# Editing a minibinder against a fungal glutathione transferase

The target is a glutathione transferase from the fungus Serendipita indica, and the sequence shown may be one domain of it. The binding site is a largely hydrophobic surface formed by helical segments and the loop between them.

Target sequence: MSTGIVLHHLVDSRSQRVLWLLASPLSGEELQIPYTLKIYQRTPTKQAPPELAQVHPLGKSPVITDGDLVVAESGAIVEYLLQKYGNGRFQPPSEGLVKNIYYTHYAEGTLQNLLSNWRIYGMIGERAPWPLTYLSRIIMSKAQHAVLLPTIEASTAMVEKDLEESKTIWFAGGSEPTSADFMMLLPLEILPRAMGERIPKKIKEWVDAAHRRPAYQRALKAGGEYAYAKLLPEASEQ

Starting binder, a helical design of 75 residues: SESPEERLLRLLDNASPELIELFASIIMFAAFNRGADPEEVVQFGRDLEESSDADSDPFAEFLDLLPEFFEEDDD

Backbone model:
């Protein structure tokens, strides 16, 4: 019986969420699933290297292989690993089932998408050729604030309220993270890029709780570069 | 007596989010077509205006204002 899971992991990417899961104990008997980590570096232009296309046609990460099976999409990978190898671990309690389903999909379908567009608008504002640099900064900043920020703020308020109402720090209200938490890691780590100092208390506490898990720290050591772990500004450092 | 920057900010303060997205599309055109001269950028904006449902008055004002932000390389 092969447990030859290979994670094709791009540094500084969505793939960190899957690595956090794989670094977690997945059995109730404290056994971890054996996996091989294959690390891919970004090109000098910060893009995924072409070798990833040899694993999956879209050339993106994360991708896992499990024997002959190839699974892409972070959400699909998380659900696949928990269903096949989880042995009942990291599952929501019954009253948290709908929250777990919602945030598992919401992470990529809404919040990550908004934050990716925020970053792209900012990059375009900085990179427009002279003499449009000044105009570009104004227009793209206005677009960030008029088009994207209202929904990012509404999303932040929704997430904060749901975390306040949860019985635990985790989205589904159980004693451990679930698929919702694994999927929400990256968007909540990126959120300060749009919200700055305005990150609400429960979201900060959630990020701190995720970061304090030994599995997160193991994933951080194993996965290479991951700048998003440091985006929350340190208070009073200056 | 209103500077080009003051006209731009007034226009943006009054523009709908949809119109601001169209202005941002013109900037994205310039960013992705590095080396496009100012006339190409303005023409893209005119083509976009003709193909959009946006309110034409503020869009036309933006396009008229746009050349004020180009620096001439030689005279």
């Amino acid at each position: 019986m092969s447990t030859g899971i290979v994670l094709h992991h791009l540094v500084d990417s969505r793939s960190q969420r899957v690595l956090w899961l794989l670094a977690s104990p997945l059995s109730g008997e404290e056994l971890q699933i054996p996996y091989t980590l294959k690390i891919y570096q970004r090109t000098p232009t910060k893009q995924a290297p072409p070798e990833l296309a040899q694993v999956h046609p879209l050339g993106k990460s994360p991708v896992i292989t499990d024997g002959d099976l190839v699974v892409a999409e972070s959400g699909a990978i998380v659900e696949y690993l928990l269903q096949k190898y989880g042995n009942g671990r990291f599952q929501p309690p019954s009253e948290g089932l709908v929250k777990n389903i919602y945030y598992t999909h919401y992470a990529e379908g809404t919040l990550q998408n908004l934050l990716s567009n925020w970053r792209i608008y900012g990059m375009i504002g900085e990179r427009a050729p002279w003499p449009l640099t000044y105009l570009s900064r104004i227009i793209m900043s206005k677009a960030q604030h008029a088009v994207l920020l209202p929904t990012i703020e509404a999303s932040t308020a929704m997430v904060e309220k749901d975390l306040e109402e949860s019985k635990t720090i985790w989205f589904a209200g159980g004693s451990e993270p679930t698929s919702a938490d694994f999927m929400m890691l990256l968007p909540l780590e990126i959120l300060p890029r749009a919200m700055g100092e305005r990150i609400p208390k429960k979201i900060k506490e959630w990020v701190d709780a995720a970061h304090r898990r030994p599995a997160y720290q193991r994933a951080l050591k194993a996965g290479g570069e991951y700048a998003y772990a440091k985006l929350l500004p340190e208070a009073s450092e200056q | 007596s209103e500077s080009p920057e003051e006209r731009l900010l007034r226009l943006l303060d009054n523009a709908s989010p949809e119109l601001i997205e169209l202005f941002a599309s013109i900037i994205m055109f310039a960013a992705f077509n590095r080396g496009a001269d100012p006339e190409e950028v303005v023409q893209f904006g005119r083509d976009l205006e003709e193909s959009s449902d946006a309110d034409s008055d503020p869009f036309a004002e933006f396009l008229d204002l746009l050349p004020e932000f180009f620096e001439e390389d030689d005279d």

At the start, binder helices 1, 2 and 4 gather around target Ile139 and its neighbours Leu135 and Met140. Helix 2 extends to target Ile124 and Val147, while helix 4 reaches the target loop, Ala128 to Pro131.

All structures and binding effects here are computed rather than measured, and would need confirming by experiment. Each variant is built on and compared with the working design, the best one so far.

## E21Q and V41I

Is complex formation favoured or disfavoured by E21Q and V41I?

Result: Favoured, in the prediction. Binder Gln21, in helix 2, rests on target Val147 as glutamate did, but without the charge. In helix 3, Ile41 reaches target Pro131 and Leu132, where the shorter valine had no stable contact. Binder Leu66 also meets target Leu132, and binder Glu71 gains hydrogen bonds to target Thr133 and the Pro131 backbone. A closer fit around the loop may explain the gain, though neither edit is tested alone. Both enter the working design.

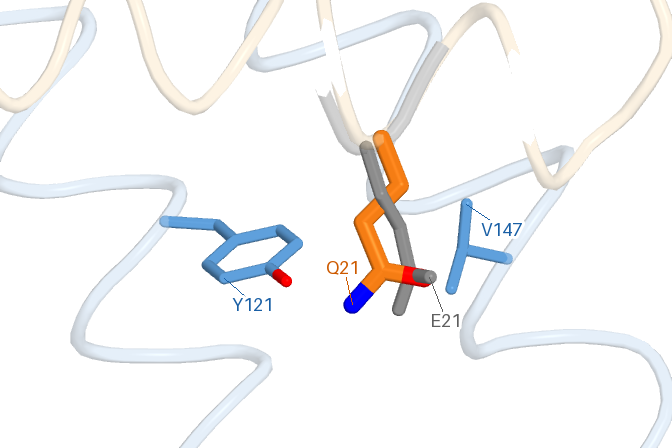
E21Q beside target Tyr121 and Val147, with the old side chain gray, the new one orange and target residues blue. These views use one predicted model apiece and draw its polar contacts as dashes; the text goes by what most predictions agree on, which may be fewer bonds.

## I27Y and I41Y

True or false: I27Y and I41Y would boost the binder's affinity.

Result: False; predicted affinity falls sharply. Binder Ile27, in helix 2, sits among target Leu135, Ser136, Ile139 and Met140, while binder Ile41 meets target Pro131 and Leu132. With two tyrosines, the binder cannot be placed reliably. Their bulky, hydroxyl-bearing rings may fit poorly at either spot. Neither edit is kept.

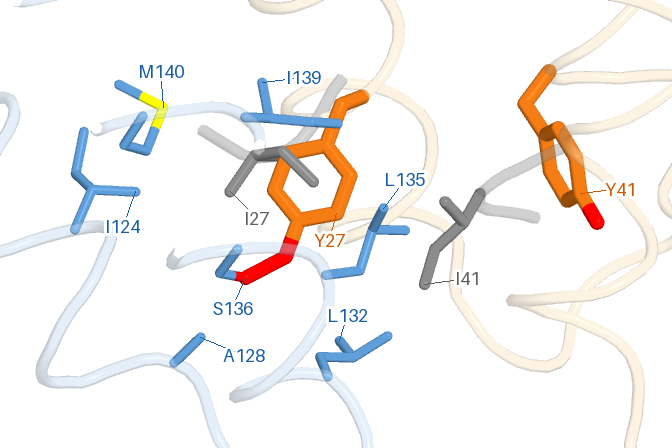
I27Y and I41Y with target Ile124, Leu132, Leu135, Ser136, Ile139 and Met140.

## P17Y and M28L

How would binding shift if the binder took on P17Y and M28L?

Result: It is predicted to weaken greatly. In helix 2, binder Pro17 only grazes target Ala146 and Val147, and binder Met28 lies against target Ile124. The variant has no dependable bound structure, leaving the cause unclear. Replacing proline could alter the start of the helix, or branched leucine could fit less well than flexible methionine. The working design stands.

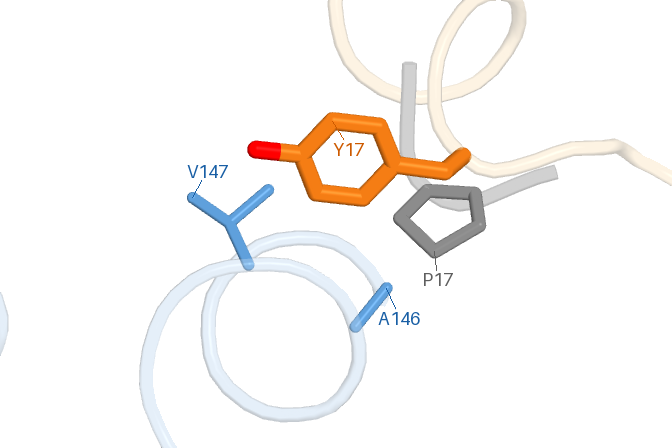
P17Y near target Ala146 and Val147.

## I20Y, F62M, F69L and E72W

Do I20Y, F62M, F69L and E72W improve, impair or maintain binding?

Result: They are expected to impair it severely. Beforehand, binder Ile20 contacts target Lys142 and Ala143. In helix 4, Phe62 covers target Ile139, Phe69 covers target Tyr134 and Leu135, and Glu72 makes a backbone hydrogen bond to target Trp130. No trustworthy complex emerges afterwards, perhaps because two fitted rings are removed while bulk is added elsewhere. All four edits are dropped.

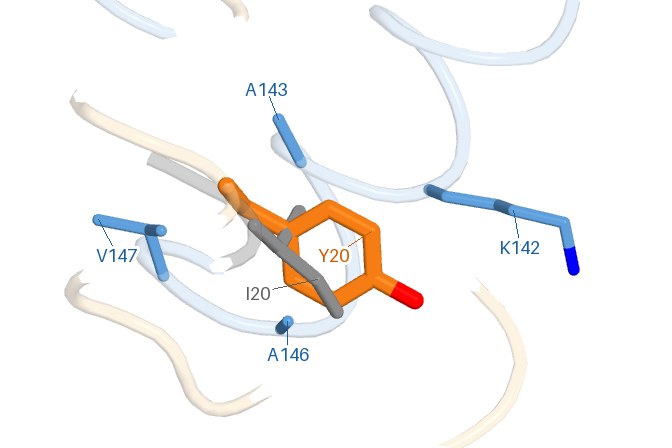
I20Y beside target Lys142, Ala143, Ala146 and Val147.

## F23Y, P38D and L66K

Do F23Y, P38D and L66K favour or disfavour complex formation?

Result: They strongly disfavour it in the model. Binder Phe23, Pro38 and Leu66 lie against target Ile139, Trp130 and Leu132, respectively. The edits bring a hydroxyl and two charges to these nonpolar contacts, and the binder's position becomes uncertain. The cost of stripping water from polar groups is a plausible cause. None is retained.

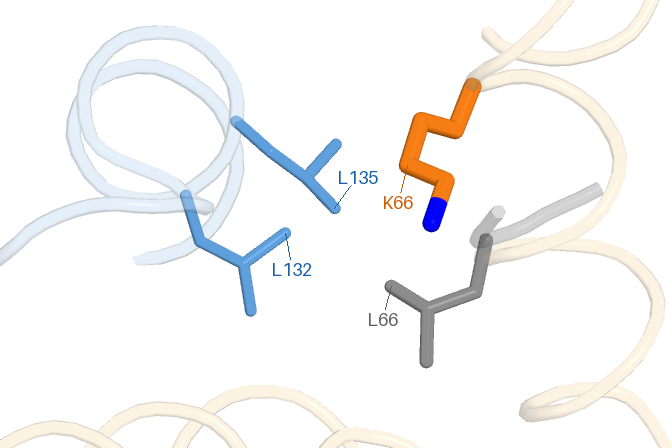
L66K near target Leu132 and Leu135, with the variant overlaid on the earlier design's pose.

## E5F and Q21M

True or false: E5F and Q21M would raise affinity for the target.

Result: False; computed affinity drops steeply. In helix 1, binder Phe5 keeps glutamate's contact with target Tyr134 and adds Ile138. Binder Met21 touches target Tyr121 as well as Val147, and binder Pro17 settles on target Ala146. However, binder Ile41 loses target Pro131 and Leu132, and binder Leu66 loses Leu132 too. The new contacts may come at the price of a poorer overall fit. The working design is unchanged.

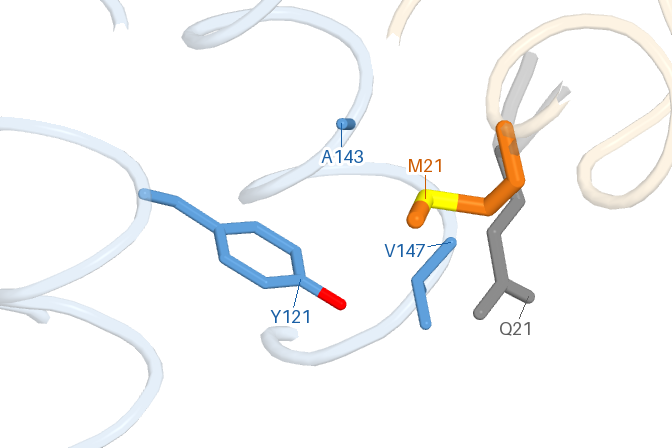
Q21M among target Tyr121, Ala143 and Val147.

## F23V, F70H and E71A

How would binding respond to F23V, F70H and E71A?

Result: It is expected to become much weaker. Binder Val23 still meets target Ile139, but His70 only brushes the target loop, whereas Phe70 lay against target Pro131 and Leu132. Binder Ala71 gives up glutamate's packing and hydrogen bonds with target Trp130, Pro131 and Thr133. Elsewhere contacts rearrange, with binder Ile27 trading target Leu135 and Ser136 for Leu132. A looser hold on the loop probably contributes, and the edits are discarded.

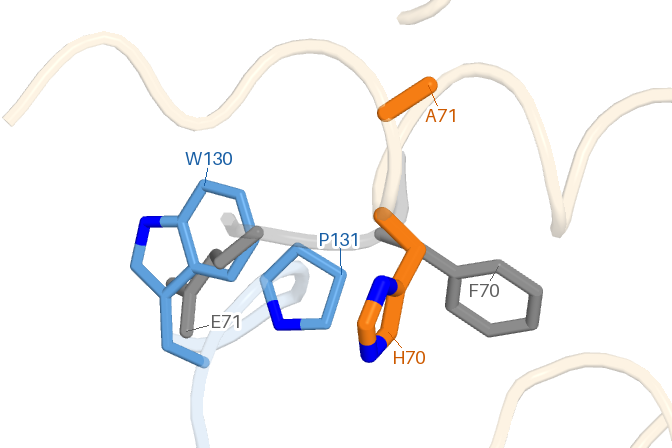
E71A and F70H beside target Trp130 and Pro131, with the old binder overlaid on the new pose.

## Q21F, A24V, F62L and F69V

Would Q21F, A24V, F62L and F69V improve, impair or maintain binding?

Result: They greatly impair modelled binding. Binder Gln21 and Ala24, facing target Val147 and Met140, both grow. Binder Phe62, on target Ile139, and Phe69, on target Tyr134 and Leu135, both shrink. No convincing bound arrangement remains. Every replacement is hydrophobic, so the trouble may be shape, with crowding along helix 2 and gaps along helix 4. The variant is set aside.

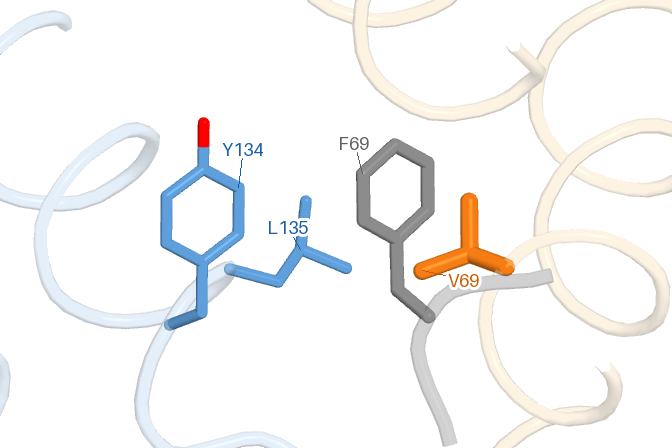
F69V near target Tyr134 and Leu135, with the variant overlaid on the earlier design's pose.

## E5D and I20M

Is complex formation favoured or disfavoured by E5D and I20M?

Result: Neither; predicted binding is about the same. The shorter binder Asp5 loses glutamate's contact with target Tyr134, while binder Met20 keeps target Lys142 and Ala143 and adds Ala146. Binder Glu71 gains hydrogen bonds to the target backbone at Thr133 and Tyr134, but binder Leu8 and Ile27 lose target Ile138 and Leu135, respectively. Gains and losses seem to cancel, and neither edit is carried forward.

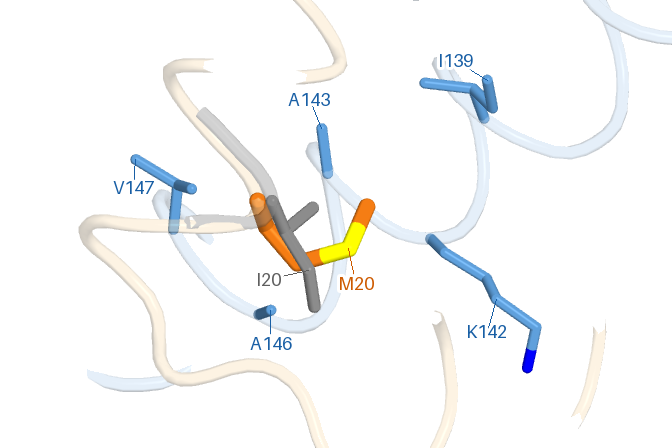
I20M with target Ile139, Lys142, Ala143, Ala146 and Val147.

## Q21L and D73N

True or false: Q21L and D73N would boost affinity.

Result: False; predicted affinity goes down. Binder Leu21 keeps target Val147 and adds Tyr121, while Asn73 in helix 4 only skims target Trp130, which aspartate rested against. As in the Q21M variant, binder Pro17 gains target Ala146 and binder Ile41 leaves target Pro131 and Leu132. The repetition suggests that a hydrophobic residue at binder position 21 shifts how the binder sits. The working design keeps Gln21 and Asp73.

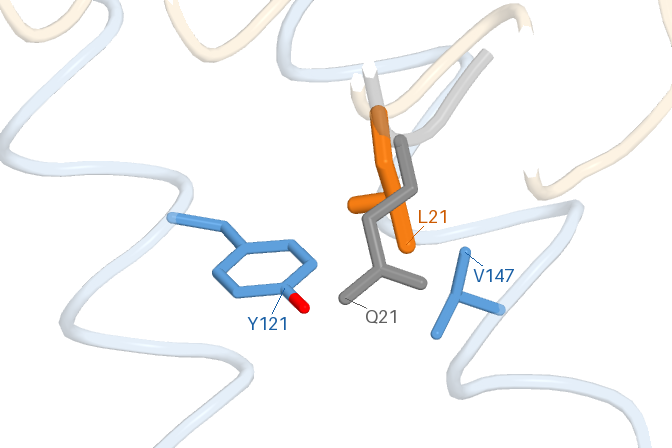
Q21L beside target Tyr121 and Val147.

## F62K and F70M

How would binding shift with F62K and F70M?

Result: It would weaken drastically, by the prediction. Binder Phe62 shields target Ile139, and binder Phe70 lies over target Pro131 and Leu132. Without these rings, the model finds no reliable placement. A charged lysine beside Ile139 is a likely liability, although methionine may also be a poor substitute at the loop. Both phenylalanines stay.

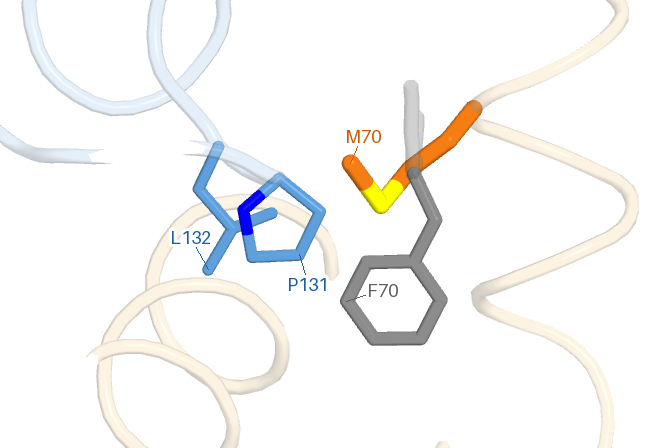
F70M near target Pro131 and Leu132, with the variant overlaid on the earlier design's pose.

## I27L, F62L and F70E

Is binding improved, impaired or maintained by I27L, F62L and F70E?

Result: It is predicted to be heavily impaired. Binder Ile27 and Phe62 both bear on target Ile139, and leucine changes the branching of one and removes the ring of the other. Binder Glu70 puts a charge where phenylalanine met target Pro131 and Leu132. Any of these could be responsible, and the bound structure is too uncertain to show new contacts. None is adopted.

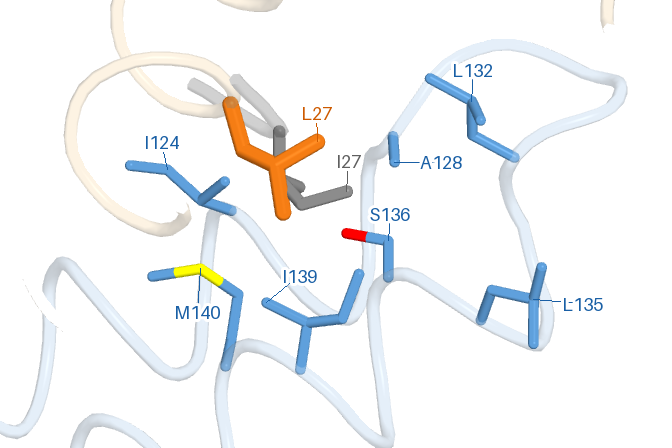
I27L with target Ile124, Leu132, Leu135, Ser136, Ile139 and Met140.

## A24L, F62Y and E72K

Do A24L, F62Y and E72K favour or disfavour the complex?

Result: They strongly disfavour the computed complex. The starting contacts are binder Ala24 on target Met140, binder Phe62 on target Ile139, and binder Glu72's backbone hydrogen bond to target Trp130. The variant has no well-defined way of binding. Leucine may crowd Met140, or tyrosine may bury a hydroxyl, and the charge reversal's part is unknown. The working design remains as it is.

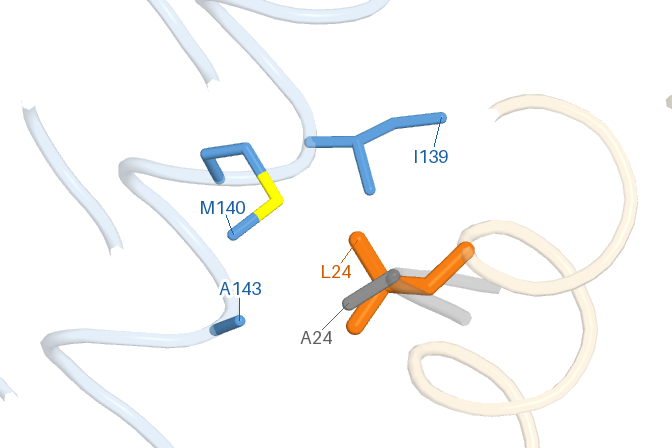
A24L beside target Ile139, Met140 and Ala143.

## L12V, I27M and A31V

True or false: L12V, I27M and A31V would increase affinity.

Result: True, predicted affinity goes up. In helix 2, binder Val31 nestles against target Ile124, Arg127 and Ala128, where alanine hardly reached Ile124 and Pro129. Binder Met27 exchanges target Leu135 for Leu132 while keeping Ser136, Ile139 and Met140. In helix 1, the smaller Val12 retains target Ile139 but loses Lys142, which gains a backbone hydrogen bond with binder Asp13.

Binder Ile20 and Ala30 also pick up target Ile139 and Pro129, respectively. Fuller packing along helix 2 may outweigh the losses, which include binder Ile41's hold on target Pro131 and Leu132. The three edits share the credit and join the working design.

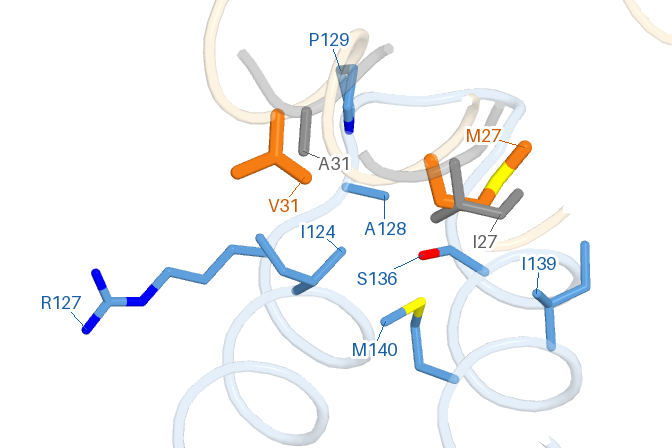
I27M and A31V with target Ile124, Arg127, Ala128, Pro129, Ser136, Ile139 and Met140.

## M28A, A30V, D73H and D75N

How would binding shift if the binder took on M28A, A30V, D73H and D75N?

Result: It is predicted to strengthen. Binder Val30 keeps alanine's contact with target Pro129 and adds Leu132, which binder Met27 releases. Binder His73 lies against target Trp130 and Pro131, whereas Asp73 has no lasting contact in the working design. Binder Phe69 gains target Pro131 too.

Binder Met28, by now touching target Tyr121, Ile124 and Met140, becomes an alanine that scarcely reaches Ile124. Neither Asp75 nor Asn75, at the binder's tail, holds the target. Better coverage of the loop plausibly offsets the lost methionine contacts, though no edit is isolated. All four are kept.

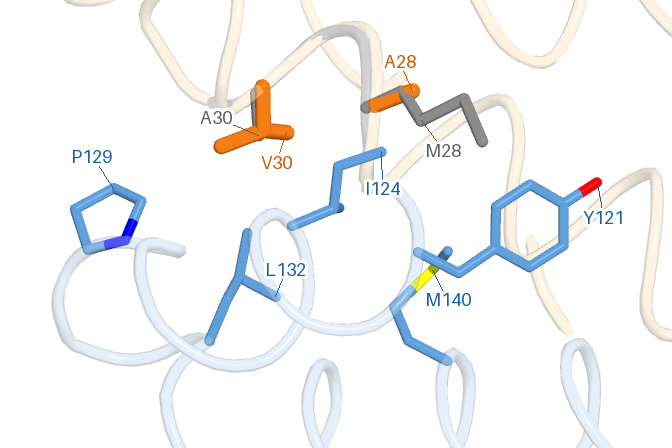
A30V and M28A with target Tyr121, Ile124, Pro129, Leu132 and Met140.

## The final design

The best design carries L12V, E21Q, I27M, M28A, A30V, A31V, V41I, D73H and D75N. It is predicted to bind far better than the starting binder, and its interface is modelled with confidence.

Final sequence: SESPEERLLRLVDNASPELIQLFASIMAFVVFNRGADPEEIVQFGRDLEESSDADSDPFAEFLDLLPEFFEEHDN

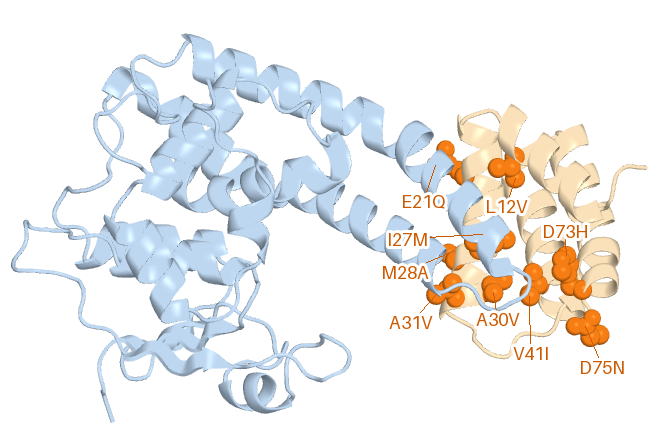
The whole final complex, with the target pale blue, the binder pale orange and side chains that differ from the start as orange spheres.

## What does this target want from a binder?

The predictions favour a hydrophobic collar around target Ile139, supplied by binder Val12, Ile20, Phe23, Met27 and Phe62. Beside it, binder Leu8 and Leu9 cover target Leu135, a small Ala24 faces target Met140, and a neutral, polar Gln21 sits by target Val147.

They also favour close coverage of the target loop and its flanks. Compact binder Val30 and Val31 fill in against target Ile124, Arg127, Ala128, Pro129 and Leu132, with binder Phe32 on target Met123 and Ile124. The aromatic binder residues Phe69, Phe70 and His73 cover target Trp130, Pro131 and Leu132.

The predictions argue against charges at nonpolar contacts, larger residues at binder position 24, hydrophobic residues at position 21, and replacing binder Phe23, Phe62 or Phe70. These cautions are inferences, since every variant combines edits. An added contact does not by itself improve predicted binding, and is best judged by what happens across the whole interface.